# Fitting a minibinder to a Rhizobium DUF4037 protein

A phenylalanine projects from a strand of our target, the DUF4037 domain-containing protein from Rhizobium, and a 72-residue minibinder meets it with both a helix and a strand.

Target sequence: MVRSFSRKAFPTELTARDWLSYSEQTLLAVTAGAVFHDDAGELSALRARLAYFPRDIWLYKLAAQWGRIAEERAYVGRAGDVGDELGSRVIATRMVGNIMRLAMLIERRYAPYPKWFGTAFSRLACASDLAPLLEQVLAARTWRERESALVEACRFVAELQISRGIPGAIAPVIGSLKDRPYRFVDSVKIFDAIRAAIKDEDLRLLPEFGGADQFLNSNFVLAVPTYASAATGALLDTTSRKPAG

Starting binder sequence: MKTKEELAVELAEEAFKDFGIIAVEALSDDDGTFLIITVYLDSDRYDPTEEQQKKKEEVAAKLKKAVVINIQ

Predicted structure:
């Protein structure tokens, strides 16, 4: 049960790659715990630097989270239409988790490891309004009810972004697939609008992978900084490489 | 021989042994200036108890090094 290793984990100046490679639970471990023996103030200085994501990293992660929602926006209905109620419910549950993570990003809270994810969500200012909408998704007995509840939850968080003054936030618009009965918030438009507000050009042009928490689903990998960093780095390297002439 | 991270884990495991330890993790910077210890407990409480806070102090007293101790 011993997991200890020395790392080049916390350089004085963090790059965008560094910020995207840390799991939020690792960042929370540094910033939320009790500090002892910090007479020189170096640990307090580190915690101040890591207090939360810099603006453009934060906007990139916000946009990427809408990208996650956009990836599956019609799948609740598509699965439901072929009689796959179990699959429809699994997809909707994953979307609920994605919306919860989005809410934590909006309120600038690092997400803890999985056991406390829901508890941390319940501590958000928006939770009293948003949690009932998400519970309606999970309680829905038909995919049509589930879809409608997801639309309402996504509409709520899109409006929340506006009320919080998040750069690039826009009013939610209901989209549909051409000639198909599925309805969803046009999360692609929301993603594009937030991405356009990113000032760092390299981040703005980066594909919407997000940070490690947003594309990795294994707590084993996310809990170990070197594993999360290796996975994130491998992904980023494939997009930043340029073929020789 | 034990690294300082391995020693920190052992100290935390002993101090928290009665709280239902799931795991203990220790991280350090490259220069060995500080440690970050995370104690994962099988607990119903999100916020640490007063007794758990005292256990953090016991671990910190034995380490004599700049350290963050957090409970998950």
């Amino acid at each position: 049960m011993v997991r200890s290793f020395s790392r080049k984990a916390f350089p004085t100046e963090l790059t965008a790659r560094d910020w995207l490679s840390y799991s939020e639970q690792t960042l929370l471990a540094v910033t939320a715990g009790a500090v002892f023996h910090d007479d020189a103030g170096e640990l307090s200085a580190l915690r101040a630097r890591l207090a939360y994501f810099p603006r453009d990293i934060w906007l990139y992660k916000l946009a990427a989270q809408w990208g996650r929602i956009a990836e599956e926006r019609a799948y609740v209905g598509r699965a439901g239409d072929v009689g796959d109620e179990l699959g429809s419910r699994v997809i909707a549950t994953r979307m609920v988790g994605n919306i919860m993570r989005l809410a934590m990003l909006i309120e600038r809270r690092y997400a803890p490891y999985p056991k406390w994810f829901g508890t941390a969500f319940s501590r958000l200012a928006c939770a009293s309004d948003l949690a009932p909408l998400l519970e309606q998704v999970l309680a829905a007995r038909t995919w049509r009810e589930r879809e409608s509840a997801l639309v309402e939850a996504c509409r709520f968080v899109a409006e929340l972004q506006i009320s919080r003054g998040i750069p690039g936030a826009i009013a939610p618009v209901i989209g549909s697939l051409k000639d198909r009965p599925y309805r969803f918030v046009d999360s692609v438009k929301i993603f594009d609008a937030i991405r356009a507000a990113i000032k760092d050009e390299d981040l703005r042009l980066l594909p919407e992978f997000g940070g490690a928490d947003q594309f990795l689903n294994s707590n084993f990998v996310l809990a170990v900084p070197t594993y999360a960093s290796a996975a994130t780095g491998a992904l980023l390297d494939t997009t930043s490489r340029k073929p020789a002439g | 021989m034990k690294t300082k991270e391995e020693l920190a884990v052992e100290l935390a495991e002993e101090a928290f042994k009665d709280f239902g330890i799931i795991a203990v993790e220790a991280l350090s910077d490259d220069d060995g200036t500080f440690l970050i210890i995370t104690v994962y407990l099988d607990s119903d409480r999100y916020d640490p108890t007063e007794e758990q806070q005292k256990k953090k102090e016991e671990v910190a007293a034995k380490l004599k090094k700049a350290v963050v101790i957090n409970i998950q």

That residue is target F36, which lies against the binder's second helix and third strand. The site also takes in a nonpolar patch (target A29, V30, L43 and L46), an N-terminal strand, and an aromatic and basic stretch from target Y113 to R123. All structures and outcomes here are computed predictions, untested at the bench.

Each round mutates the current lead, initially the starting design, and only an improvement replaces it.

## Round 1: E13Q

Binder E13, in the first helix, only grazes target M1 and V2. Removing its charge leaves predicted affinity about level. The glutamine still brushes V2, and a backbone hydrogen bond between binder A26 and target R3 disappears at no evident cost.

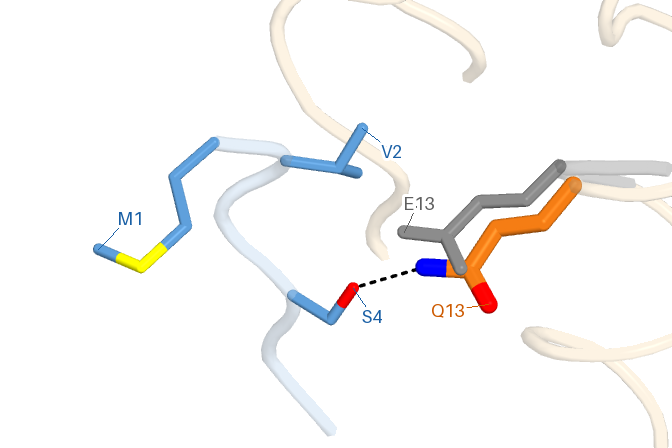
E13Q near target M1, V2 and S4, with the old side chain gray, the new one orange and target residues blue. Only one of the repeated predictions is pictured each time, with dashes for its possible hydrogen bonds; the text follows the consensus of the predictions, so the two can differ.

## Round 2: E5R/I22P/Q72Y

Binder E5 rests against target S4, I22 in the first strand skims target M1 and Y113, and the terminal Q72 leans on Y113. The variant underperforms in silico.

Y72 reaches target L28, Y113 and W116, but R5 and P22 hold no lasting contact. Proline lacks the amide hydrogen used in strand pairing, which makes it a suspect, though the three effects cannot be separated.

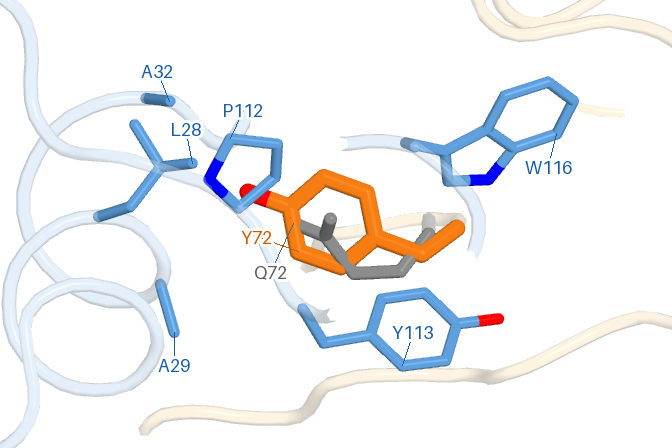
Q72Y among target L28, Y113 and W116.

## Round 3: K56Q/K65M

Binder K56, in the second helix, lies against target F36, while loop residue K65 just reaches target F36 and H37. Predicted affinity rises, and this pair becomes the current lead.

Both replacements keep much the same contacts. The shifts come elsewhere, as binder V9, E25 and L27 meet target S4, F5 and R7, respectively. Shedding two positive charges may help, but the local contacts do not explain the gain.

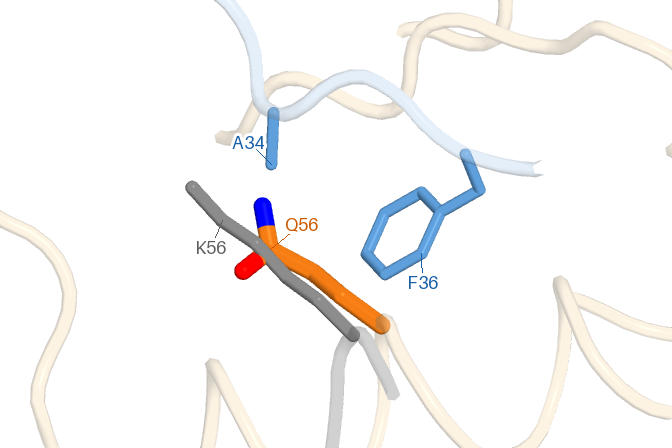
K56Q beside target A34 and F36.

## Round 4: E6A/E25D/D47E

Binder E6 has no stable partner, E25 in the first strand touches target F5, and loop residue D47 forms a salt bridge with target R123. By the score, the variant ties with the current lead.

A6 grazes target S4, while D25 and E47 retain their partners, suggesting that both acidic positions tolerate a change in length.

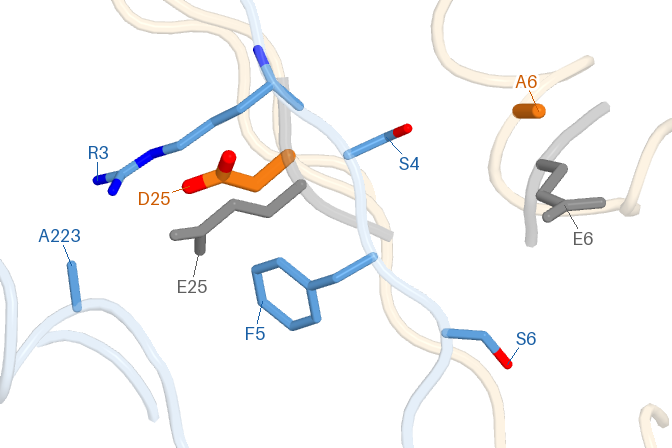
E25D and E6A near target R3, S4, F5 and S6.

## Round 5: N70A

In the third strand, binder N70 sits against target A29 and hydrogen-bonds to its backbone. Alanine is predicted to stabilize the complex and joins the current lead.

A70 gives up the hydrogen bond but still touches A29. A small nonpolar group probably fits here better than an amide, which is costly to strip of water. The binder's first helix also gains contacts, with E6 and V9 meeting target F5 and E5 pairing with target R7.

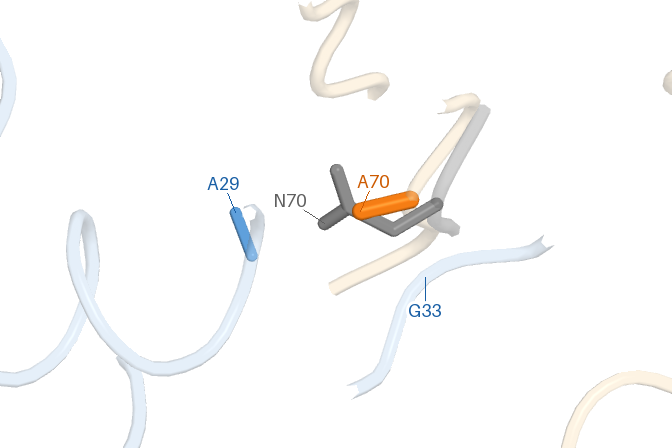
N70A next to target A29 and G33.

## Round 6: Q72N

Binder Q72 now hydrogen-bonds to the backbones of target Q25 and Y113 while resting on the latter. Shortening it makes no appreciable difference in silico.

N72 stays against Y113 without either bond, and binder Y40 loses its bond to target Q25. These interactions apparently add little, perhaps because water can replace them.

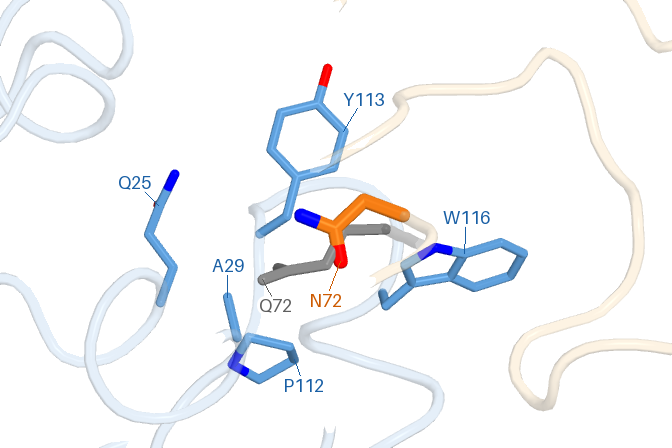
Q72N near target Q25, Y113 and W116.

## Round 7: V68I

Binder V68 points from the third strand toward target G33 and L43. Predicted affinity holds steady with isoleucine, so the current lead keeps valine.

The larger side chain also reaches target V30 and V35. There seems to be room for another carbon, but the added contact brings no clear benefit.

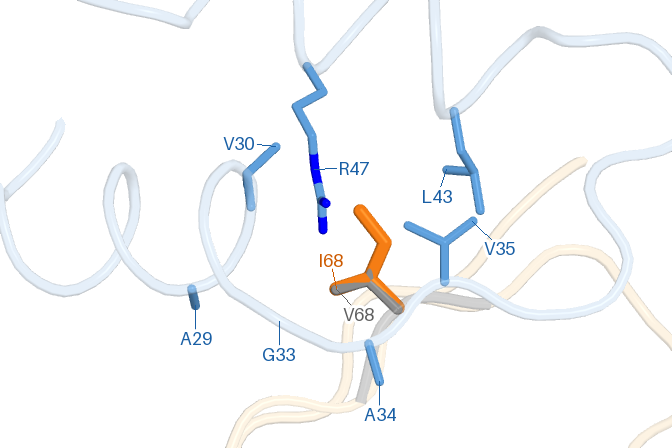
V68I among target V30, G33, V35 and L43.

## Round 8: F34Y

From a binder loop, F34 nestles against target F10, L43 and L46. Tyrosine is neither superior nor inferior by the score.

Its ring keeps both leucines and loses F10. Covering the leucines may be the main job here, and either aromatic can do it.

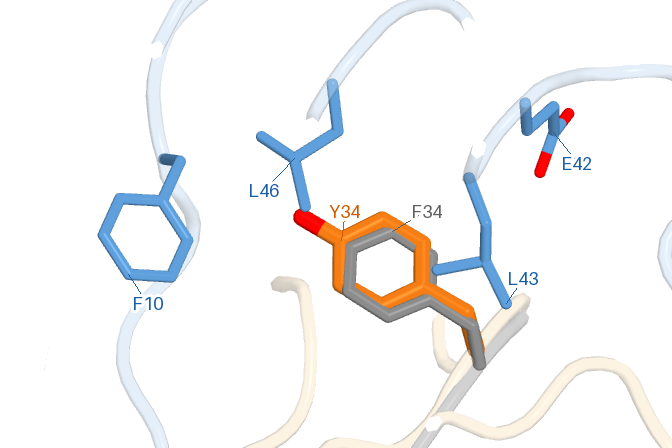
F34Y with target F10, E42, L43 and L46.

## Round 9: R45W/Q56W

Binder loop residue R45 makes glancing contact with target W116, and Q56 lies against target F36. Predicted affinity falls sharply.

W45 still only skims W116, whereas W56 touches target A34 as well as F36, and contacts along the target's N-terminal segment rearrange. The bulky rings may disturb how the binder sits, though neither can be blamed individually.

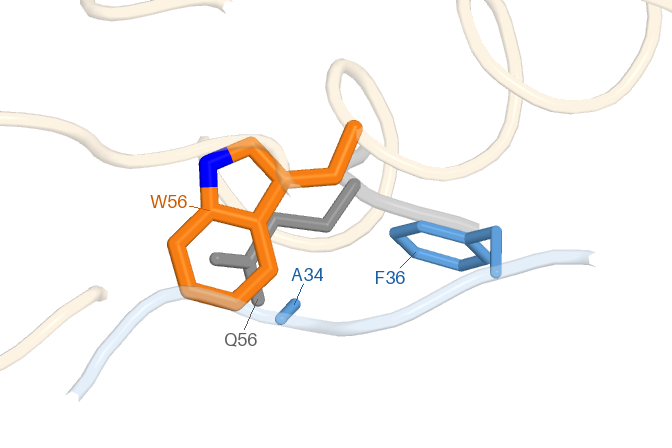
Q56W beside target A34 and F36.

## Round 10: L27I

Binder L27, in the first strand, spans target S6, R7, K8 and F10. Its isomer performs on a par with the current lead in silico.

I27 keeps K8 and F10 and trades the others for target P225. Nonpolar character may matter more here than exact branching.

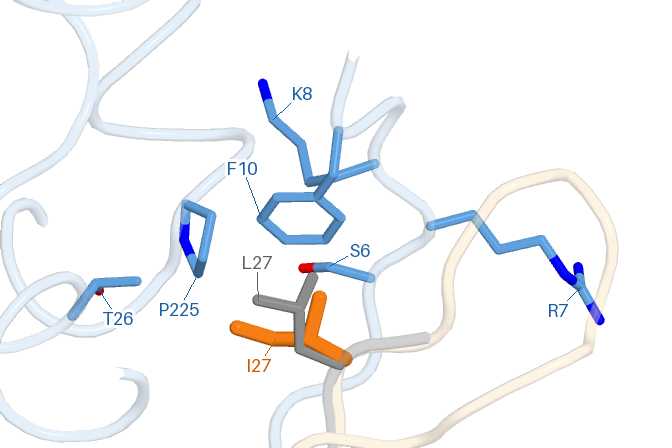
L27I near target S6, R7, K8, F10 and P225.

## Round 11: D29N/G32D/V68I

In the loop after the binder's first strand, D29 lightly brushes target R7, K8 and F10, and G32 has no regular partner. Binder V68 touches target G33 and L43. The combination outperforms the current lead in silico and takes its place.

N29 hydrogen-bonds to target E42, D32 forms a salt bridge with target R7, and I68 again adds target V30 and V35. Since V68I alone was neutral, the gain probably depends on the loop mutations, which remove a negative charge near a glutamate and place one by an arginine. Their separate shares are unknown.

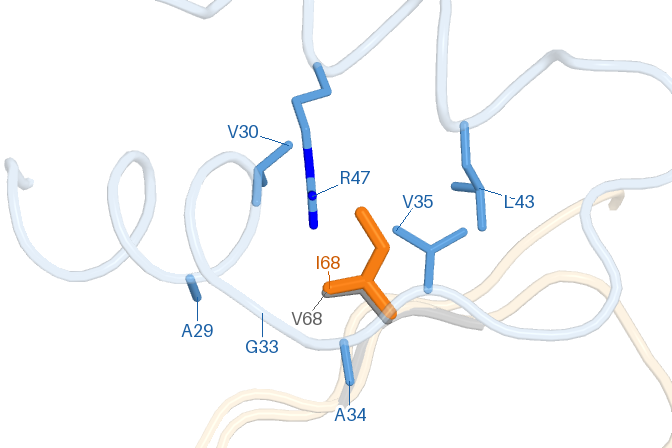
V68I surrounded by target V30, G33, V35 and L43.

## Round 12: E5V/V9N/Y46V

Binder E5 touches target F5 and pairs with target R7, while V9 meets target R3. Binder loop residue Y46 stretches across target W116, T119, A120 and R123. This variant is inferior by the score.

V5 and N9 keep only faint contacts, V46 loses A120 and R123, and binder I22 and V24 lose their backbone bonds to target V2. The missing salt bridge, smaller side chain and frayed strand pairing could each contribute.

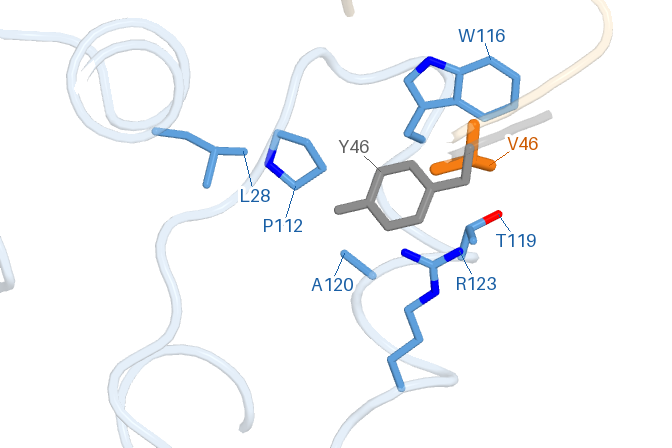
Y46V facing target W116, T119, A120 and R123.

## Round 13: I69M

Binder I69 pairs its backbone with target A34 and sets its side chain against target F36. Methionine is predicted to destabilize the complex.

Both interactions survive, so the contacts offer no explanation. Possibly the beta-branched isoleucine holds the strand in shape better than flexible methionine does.

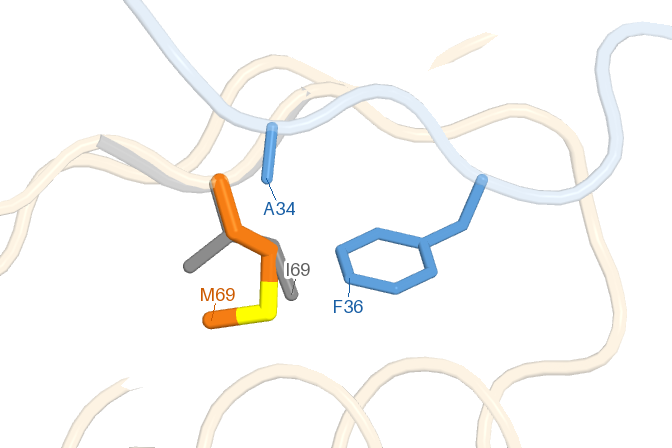
I69M alongside target A34 and F36.

## Round 14: I68K

Binder I68 occupies the patch formed by target V30, G33, V35 and L43. With lysine there, the design underperforms in silico by a wide margin.

K68 retains much of the nonpolar contact and hydrogen-bonds to the backbones of target A29 and A32. Those bonds probably cannot repay the cost of burying a charge. Farther off, binder L27 also loses target F10 and P225.

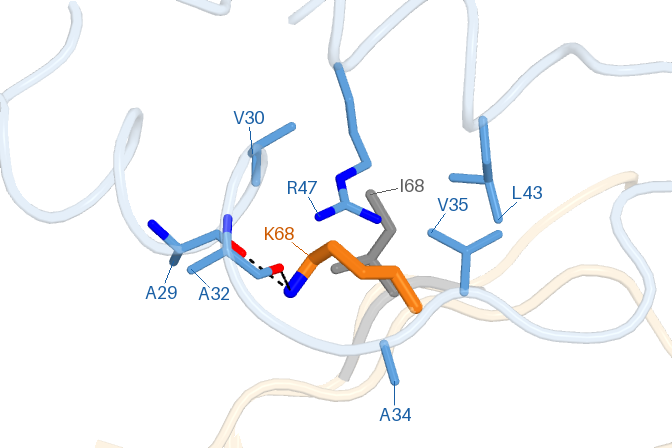
I68K among target A29, V30, A32, V35 and L43.

## Round 15: T33I/Q56D

Binder loop residue T33 hydrogen-bonds to target E42, and Q56 flanks target F36. Together, the mutations are predicted to destabilize the complex severely.

I33 touches E42 but lacks the hydroxyl to bond with it, and binder F34 loses contact with that glutamate. D56 remains against F36. Putting a hydrocarbon beside an acid and an acid beside an aromatic ring could both be costly.

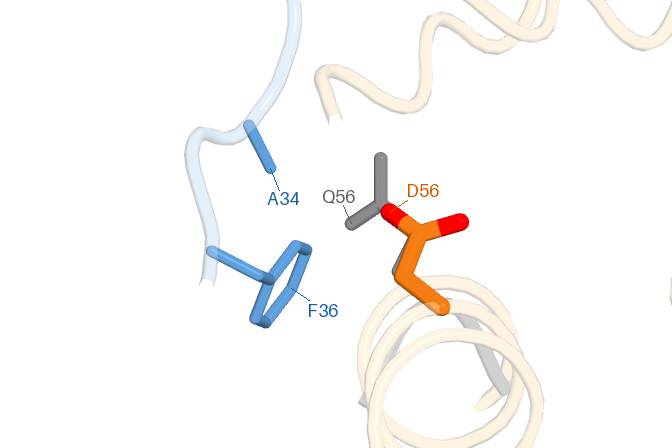
Q56D next to target A34 and F36.

## Round 16: D42E

The binder's D42, in the loop after its second strand, hardly reaches target K115. Predicted affinity is essentially unchanged, and the mutation is not kept.

The longer acid still only grazes the lysine and forms no salt bridge, consistent with a peripheral position.

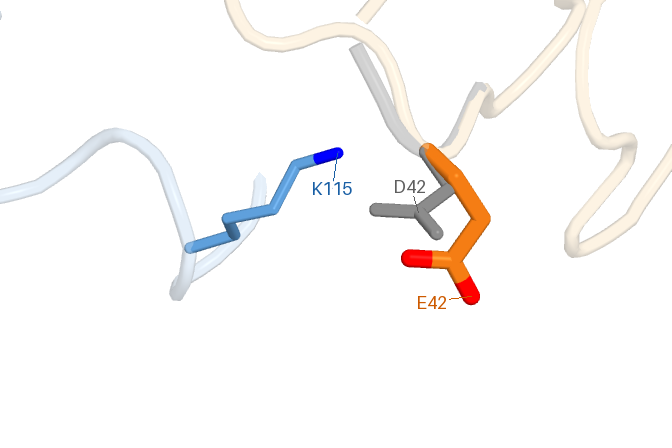
Binder mutation D42E near target K115.

## The final design and what the target favors

The best design is the lead from round 11, carrying D29N/G32D/K56Q/K65M/V68I/N70A. It is far superior to the start by the score, and its interface is predicted with confidence.

Final binder sequence: MKTKEELAVELAEEAFKDFGIIAVEALSNDDDTFLIITVYLDSDRYDPTEEQQKKQEEVAAKLKMAVIIAIQ

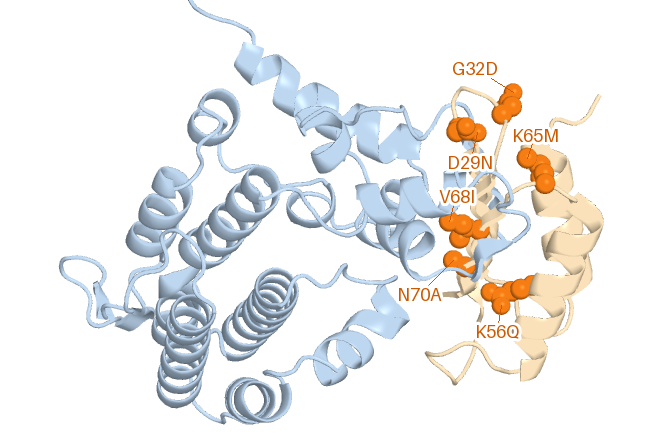
The final complex, with the target pale blue, the binder pale orange and side chains that differ from the start as orange spheres.

The predictions favor a binder that pairs backbones at two places: its first strand along the target's N-terminal strand, and its third along target A34 to F36. The clearest side-chain preferences lie in that third strand, with valine or isoleucine at 68, isoleucine over methionine at 69, and a small alanine at 70 against target A29.

Grouped mutations suggest, less firmly, neutral hydrogen-bond donors at binder 29 and 33 for target E42, an acid at 32 for target R7, and glutamine at 56 beside target F36. They also support keeping binder E5, V9 and the broad aromatic contact of Y46. Conservative swaps at binder 25, 27, 34, 42, 47 and 72 appear tolerated.

Above all, the predictions argue against burying a charge at binder 68, even when it brings new hydrogen bonds. They also disfavor paired tryptophans at 45 and 56, and a nonpolar 33 combined with an acidic 56.